# Mutating a nanobody against a bacterial cold shock-like protein

The target was a bacterial cold shock-like protein: MLDVLTKQTKSNHMMTGTIKTLTDKGYGFIAREGEAKDLFFHSKELVDVTFEELKIGDVVSFELVQSEKGPAATQVSRA

The starting nanobody, numbered sequentially along its chain, was: DVQLVESGGGSVQAGGSLRLSCAASGKGFYLDIMGWFRQAPGKEREGVAAGIFSRGRTYYADSVKGRFTVSLDNAENTVYLQMNSLKPEDTALYYCAAKVILVYGGEVTSEEWYWGQGTQVTVSS

Backbone model:
Amino acid sequence: MLDVLTKQTKSNHMMTGTIKTLTDKGYGFIAREGEAKDLFFHSKELVDVTFEELKIGDVVSFELVQSEKGPAATQVSRA
Amino acid sequence: DVQLVESGGGSVQAGGSLRLSCAASGKGFYLDIMGWFRQAPGKEREGVAAGIFSRGRTYYADSVKGRFTVSLDNAENTVYLQMNSLKPEDTALYYCAAKVILVYGGEVTSEEWYWGQGTQVTVSS
């Protein structure tokens, strides 16, 4: 019961994309299917993975948020 | 805009300890590097210690290795400098500095260094 609810909750709030850009300054961009603009993420938003472990082409799971900084990914983890 | 505020400076006798802190505040920013520089009267500003937020790496000037410890608090956008075994030669104005990434509209618009006003450290014999 709890495991099923947890998975459903994650699935309903999480999006998927591919690491497109990684900079040596601790940020990068995620490509999303059907979106022309790549999505910014900062290394502080990573969950259960370090920035050094990420590679271009990795599939990631994340939440899209809108803030005063514009759109960005949070809760970014490997899919 | 982004502001850096140092605290923790003061006067101590040789062999004493001080802890400096510096917090970055503002909107639309992330941090790459944060660290400490110092300038003694009549001397050039020199790097003391720094840390990289994304990699957890730290760097020290040779003159402070083993005595000073820099640490980062990513959640609070803060850098600390623990200064032990202080010497008169450590007397200087200590500046916090940060390499700041500005973000607007989901885009990086700037990657520049920002500086605090400095906090005085005086070590007497």

All structures described here, and all gains, losses and ties in binding, were computed rather than measured.

## CDR1 and the middle of CDR3

Round 1. In the presence of Y30I/L31M, predicted binding to the target was diminished. In the parent (the best design so far), binder Tyr30 lay against target Phe40, His42, Lys44 and Lys69 and hydrogen-bonded to Lys69, while binder Leu31 only grazed target His42. The variant could not be placed reliably on the target. Isoleucine lacks both the ring and the hydroxyl of tyrosine, a plausible cause, although L31M may have contributed. The starting design remained the parent.

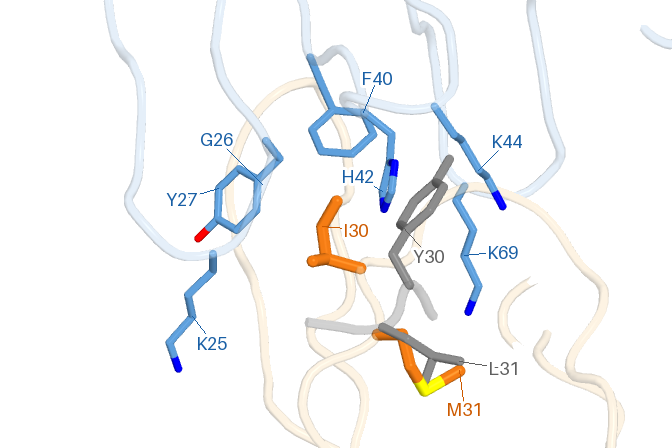
Y30I/L31M is shown with old side chains in gray, new ones in orange and target residues, including Phe40, His42, Lys44 and Lys69, in blue. Here and below, any dashes link polar atoms that lie close in one sampled model; a bond that most other predictions lack is treated as absent in the text.

Round 2. The G28D/Y30N variant's computed affinity fell below the parent's, and it was discarded. Binder Gly28 had made only glancing contact with target Lys69, so Tyr30 had more to lose. No dependable complex emerged, but a small, polar asparagine would probably cover less of the target than a tyrosine ring.

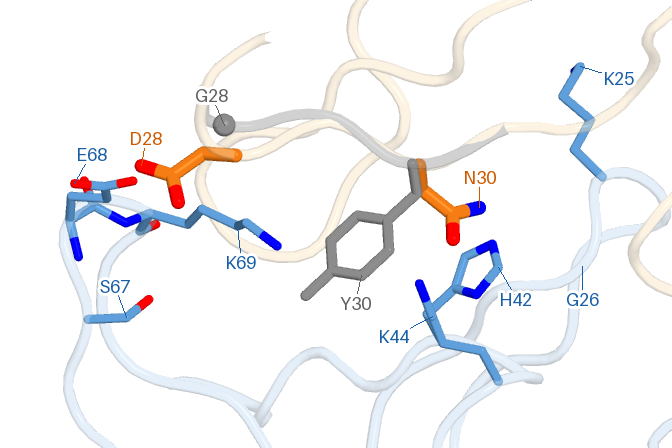
G28D/Y30N is laid onto the parent's pose near target His42, Lys44, Glu68 and Lys69.

Round 3 evaluated D32E/G105E, and this binder was predicted to bind more strongly than the parent. Binder Glu32 rested against target Lys25, as the aspartate had. Binder Glu105 kept the glycine's main-chain hydrogen bond with target Lys69 and added a backbone hydrogen bond to target Lys37, while binder Glu111 stopped packing against target Tyr27. The new bond, or extra negative charge near the lysines, may have helped, but neither mutation was tested alone. Both were carried forward.

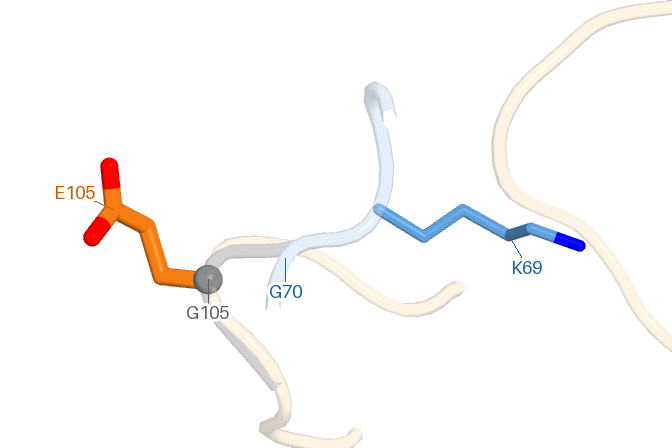
G105E is shown beside target Lys69 and Gly70.

Round 4. With G28L/Y30R present, modelled binding was greatly diminished, and the parent was retained. No credible pose showed what became of binder Gly28's light contact with target Lys69 or of binder Tyr30's broad packing. An arginine at position 30 would bring positive charge close to target Lys44 and Lys69, which may have compounded the loss of the ring.

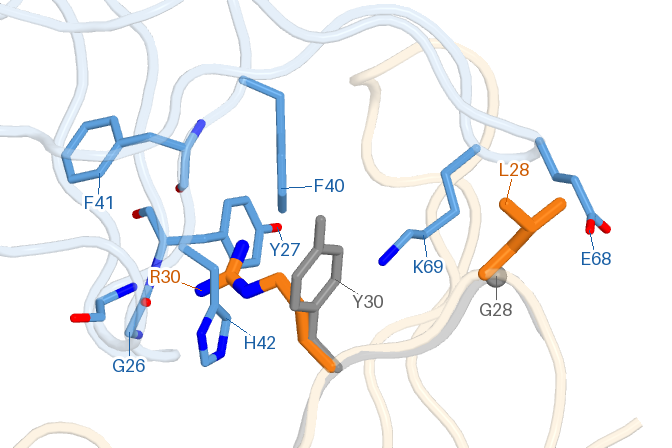
G28L/Y30R is superimposed on the parent's pose near target Phe40, His42, Glu68 and Lys69.

Round 5. The G28H/E107D variant's predicted affinity rose above the parent's. Where glycine had scarcely reached the target, binder His28 packed against target Glu68 and formed hydrogen bonds with it involving both backbone and side chain. Binder Asp107 preserved the salt bridge to target Lys37, though not the longer glutamate's packing against it. The histidine contacts offered the more obvious explanation, but the two effects were not separated. This variant became the parent.

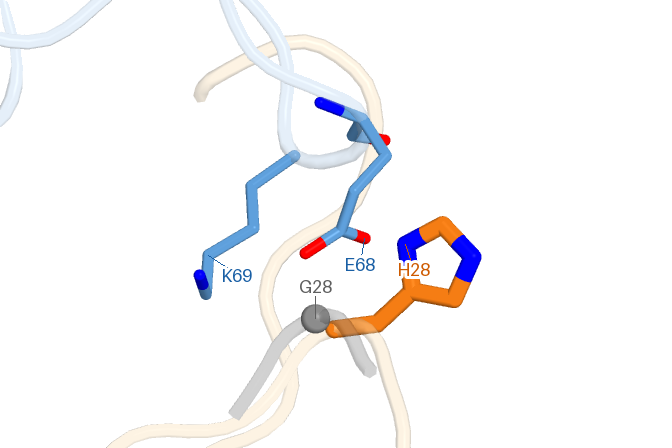
G28H is shown with target Glu68 and Lys69.

## Binder Ser54, the CDR3 valines and position 29

Round 6 tested S54N/V108I, which was predicted to bind far more weakly than the parent and was dropped. Binder Ser54, in CDR2, had sat against target Phe51, and binder Val108, in CDR3, against target Tyr27 and Phe40. Both mutations added a little bulk beside aromatic rings. Crowding was therefore possible, but the variant's placement was too uncertain to show it.

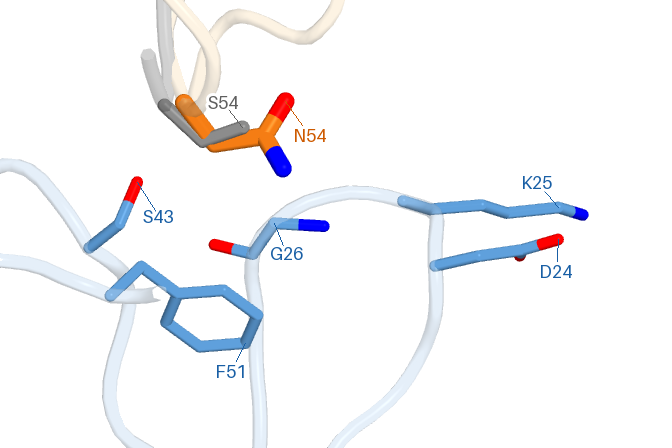
S54N is shown among target Asp24, Lys25, Gly26, Ser43 and Phe51.

Round 7. In the presence of S54E/V103Y, computed binding dropped sharply, so the parent stood. The mutations put a charge at binder position 54, beside target Phe51, and a large ring where binder Val103 had nestled against target Phe40 and Lys69. Either could have spoiled a close fit, and there was no trustworthy structure to distinguish them.

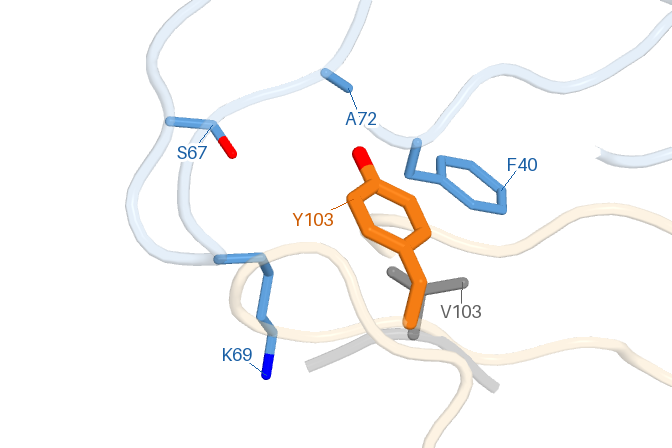
V103Y is shown with target Phe40, Ser67, Lys69 and Ala72.

Round 8. The F29L variant's predicted affinity climbed far above the parent's. In CDR1, binder Phe29 had merely brushed target Lys69, whereas Leu29 made a backbone hydrogen bond to target Lys44. Binder His28 gained packing against target Ser67 and Lys69, while giving up its packing against target Glu68 and its bond to that residue's backbone. Binder Tyr30 no longer leaned on target Lys69.

This gain belonged to a single mutation. Since the leucine's new bond came through the backbone, the smaller side chain probably acted indirectly, by letting the loop settle differently. F29L was carried forward.

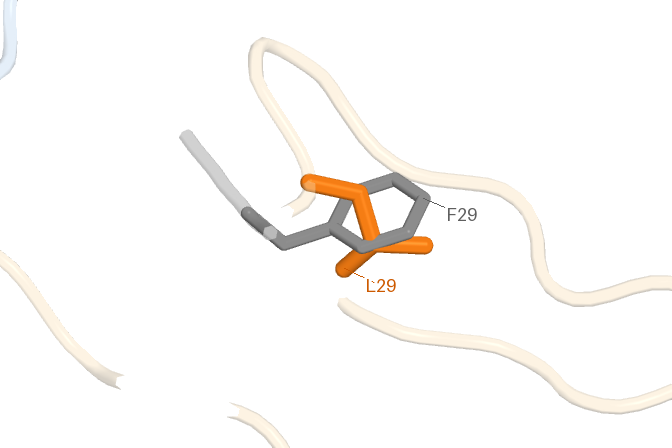
F29L is shown with the old binder laid onto the new pose and no target residue near enough to be drawn.

## The CDR3 backbone and the CDR2 contacts

Round 9 evaluated I101V/G106Y, and this binder was expected to bind more weakly than the parent. Binder Val101 still met target Tyr27, as isoleucine had. Binder Tyr106 lay against target Lys37 and Pro71 but lacked the glycine's main-chain hydrogen bond with target Lys69. Binder Tyr104 replaced Val103 against that lysine, and binder Asp107 lost its salt bridge to target Lys37. The new packing apparently did not repay these losses, and the pair was discarded.

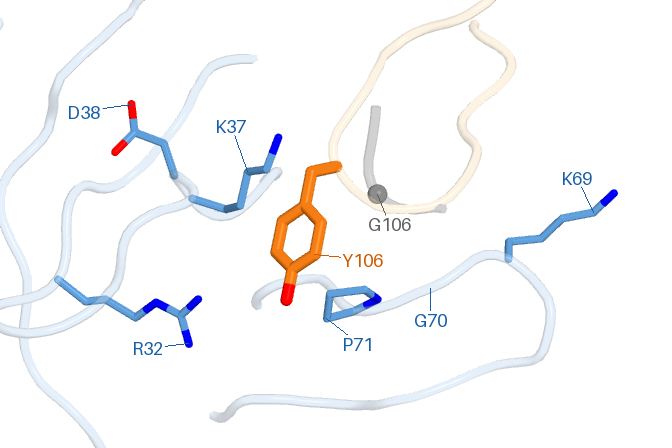
G106Y is shown near target Lys37, Asp38, Lys69 and Pro71.

Round 10. With R55K present, predicted binding was essentially unaffected. In CDR2, binder Lys55 rested against target Glu52 just as arginine had, suggesting that either long, positive side chain suited this acidic neighbor. The parent kept Arg55.

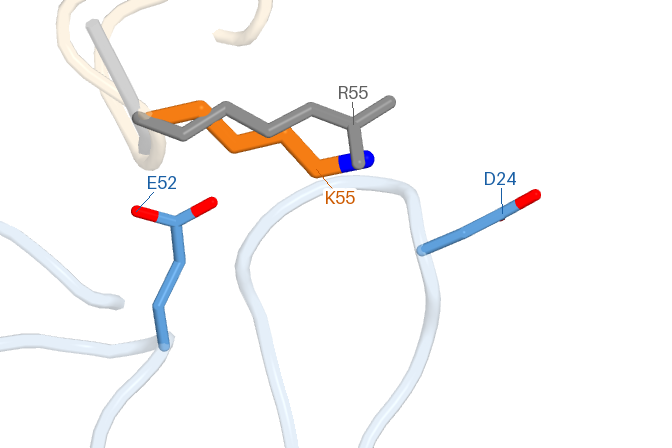
R55K is shown with target Asp24 and Glu52.

Round 11. The S54E/Y104N variant's modelled affinity sank far below the parent's, and it was set aside. Binder Glu54 kept the contact with target Phe51 and also reached target Gly26. Binder position 104 only skimmed target Lys69 before and after, but binder Val103 lost its packing against that lysine. These modest contact changes did not explain so large a decline.

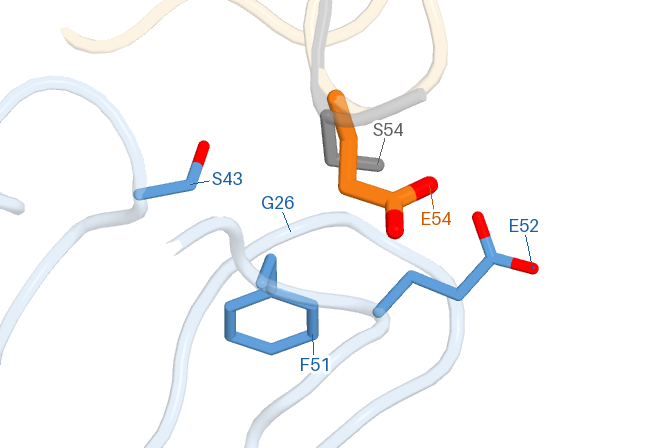
S54E is shown among target Gly26, Ser43, Phe51 and Glu52.

Round 12 tested G106A/E111Y, which was computed to bind much more weakly than the parent and was not kept. Binder Gly106 had bonded to the backbone of target Lys69, and binder Glu111 had lain against target Lys25. The variant had no well-defined pose. Alanine may have restricted a backbone shape open to glycine, while tyrosine removed a negative charge beside a lysine.

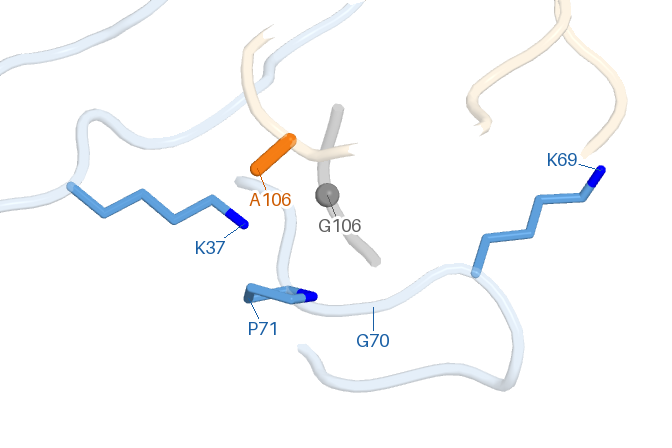
G106A is laid onto the parent's pose near target Lys37, Lys69, Gly70 and Pro71.

## Around target Phe40

Round 13. In the presence of Y30K/V108W, predicted binding was severely diminished, leaving the parent unchanged. Binder Tyr30 had covered target Phe40, His42 and Lys44, and binder Val108 had met target Tyr27 and Phe40. No reliable complex was obtained. Both mutations probably disturbed the packing around target Phe40, one by exchanging a ring for a charge and the other by adding bulk.

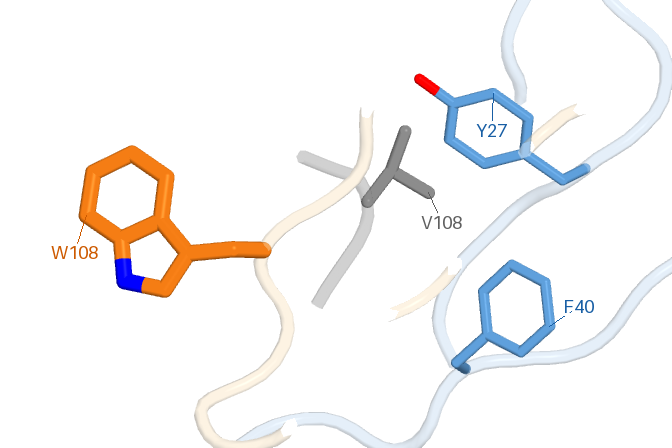
V108W is superimposed on the parent's pose beside target Tyr27 and Phe40.

Round 14. The G106T/D107Q variant's computed affinity fell far below the parent's, and it was rejected. Binder Thr106 touched target Lys37 and hydrogen-bonded to the backbone of target Asp38 and Phe40, but the main-chain bond with target Lys69 was gone. The binder's neutral Gln107 lost the salt bridge to target Lys37 and found no lasting partner. Binder Tyr104 again took over from Val103 against target Lys69. As in round 9, the new contacts seemed a poor exchange for the old.

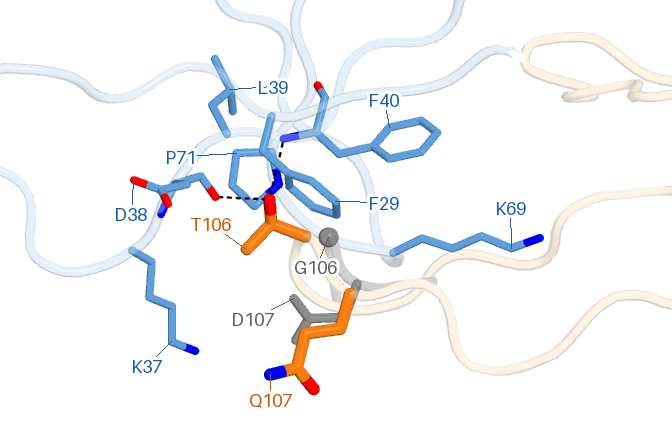
G106T/D107Q is shown near target Lys37, Asp38, Phe40 and Lys69.

Round 15 evaluated Y30T/R55N, and this binder was predicted to bind far more weakly than the parent. Its position on the target was unresolved. Threonine was probably too short to span target Phe40, His42 and Lys44 as binder Tyr30 had, and asparagine removed the positive charge beside target Glu52. Neither mutation was kept.

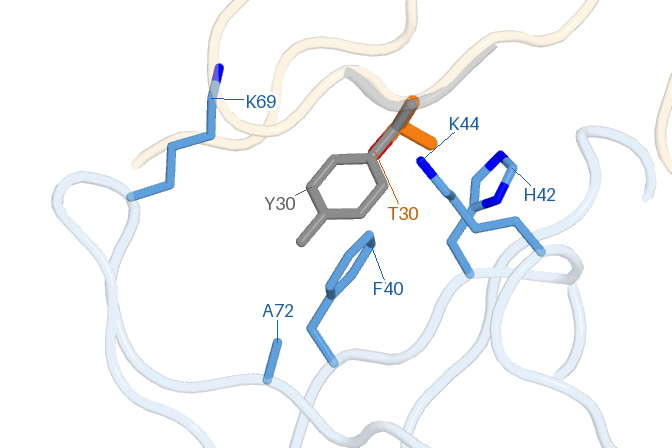
Y30T is laid onto the parent's pose near target Phe40, His42 and Lys44.

Round 16. With V108E present, modelled binding was diminished, and the parent was retained. Binder Val108 had packed against target Tyr27 and Phe40, whereas Glu108 made no persistent contact. Binder Thr109 instead met both rings and hydrogen-bonded to target Tyr27, while binder Val103 lost its packing against target Lys69. Burying a carboxylate against aromatic rings is costly, so the loop probably shifted to avoid it, with threonine compensating only in part.

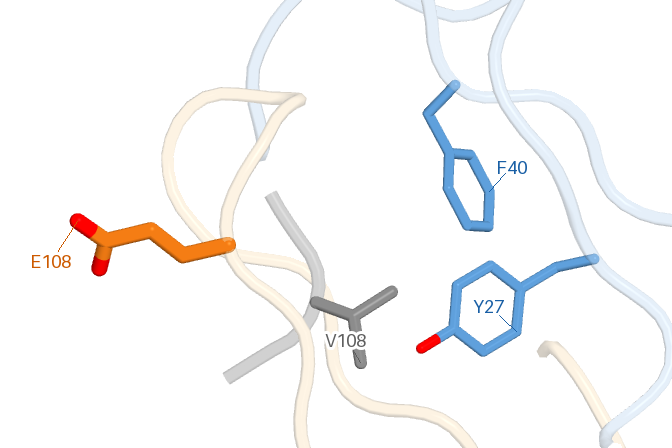
V108E is shown with target Tyr27 and Phe40.

## The complete interface

The best design came from round 8, carried G28H/F29L/D32E/G105E/E107D and was predicted to bind far more strongly than the starting nanobody. Its sequence was: DVQLVESGGGSVQAGGSLRLSCAASGKHLYLEIMGWFRQAPGKEREGVAAGIFSRGRTYYADSVKGRFTVSLDNAENTVYLQMNSLKPEDTALYYCAAKVILVYEGDVTSEEWYWGQGTQVTVSS

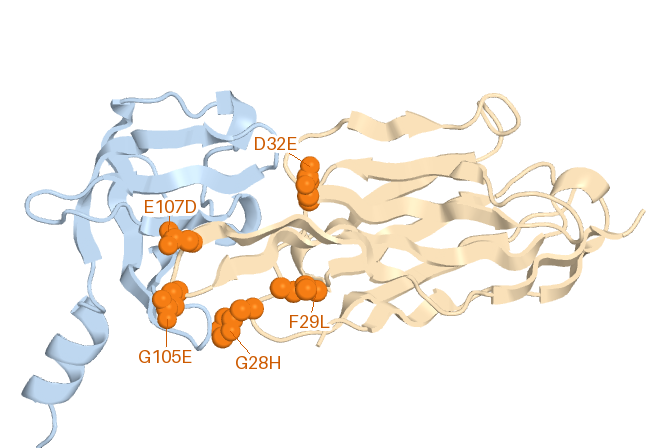
The final complex is shown with the target in pale blue, the binder in pale orange and the side chains that differ from the start as orange spheres.

## What the target wanted from a binder

The predictions favored close packing on the target's aromatic residues: binder Tyr30 against target Phe40 and His42, binder Ile101 against target Tyr27, binder Val103 against target Phe40, and binder Val108 against both target Tyr27 and Phe40. Every variant lacking Tyr30 fared worse, although each carried a second mutation and none tried another aromatic ring there. Position 108 appeared to need a compact, nonpolar side chain. Glutamate alone lowered predicted binding, and isoleucine and tryptophan each belonged to a pair that fared far worse.

Along CDR3, the predictions favored main-chain bonds from binder Glu105 and Gly106 to target Lys69, with an acidic residue at binder position 107 facing target Lys37. In CDR1, they favored leucine over phenylalanine at position 29, the only gain traced to a single mutation. Binder His28 beside target Ser67 to Lys69, and binder Glu32 and Glu111 beside target Lys25, were also part of the preferred interface. In CDR2, the small Ser54 suited target Phe51, and either arginine or lysine at position 55 suited target Glu52.

The predictions argued against a negative charge at binder position 108 and, on the evidence of paired mutations only, against replacing Tyr30 or Gly106 or enlarging Ser54, Val103 or Val108.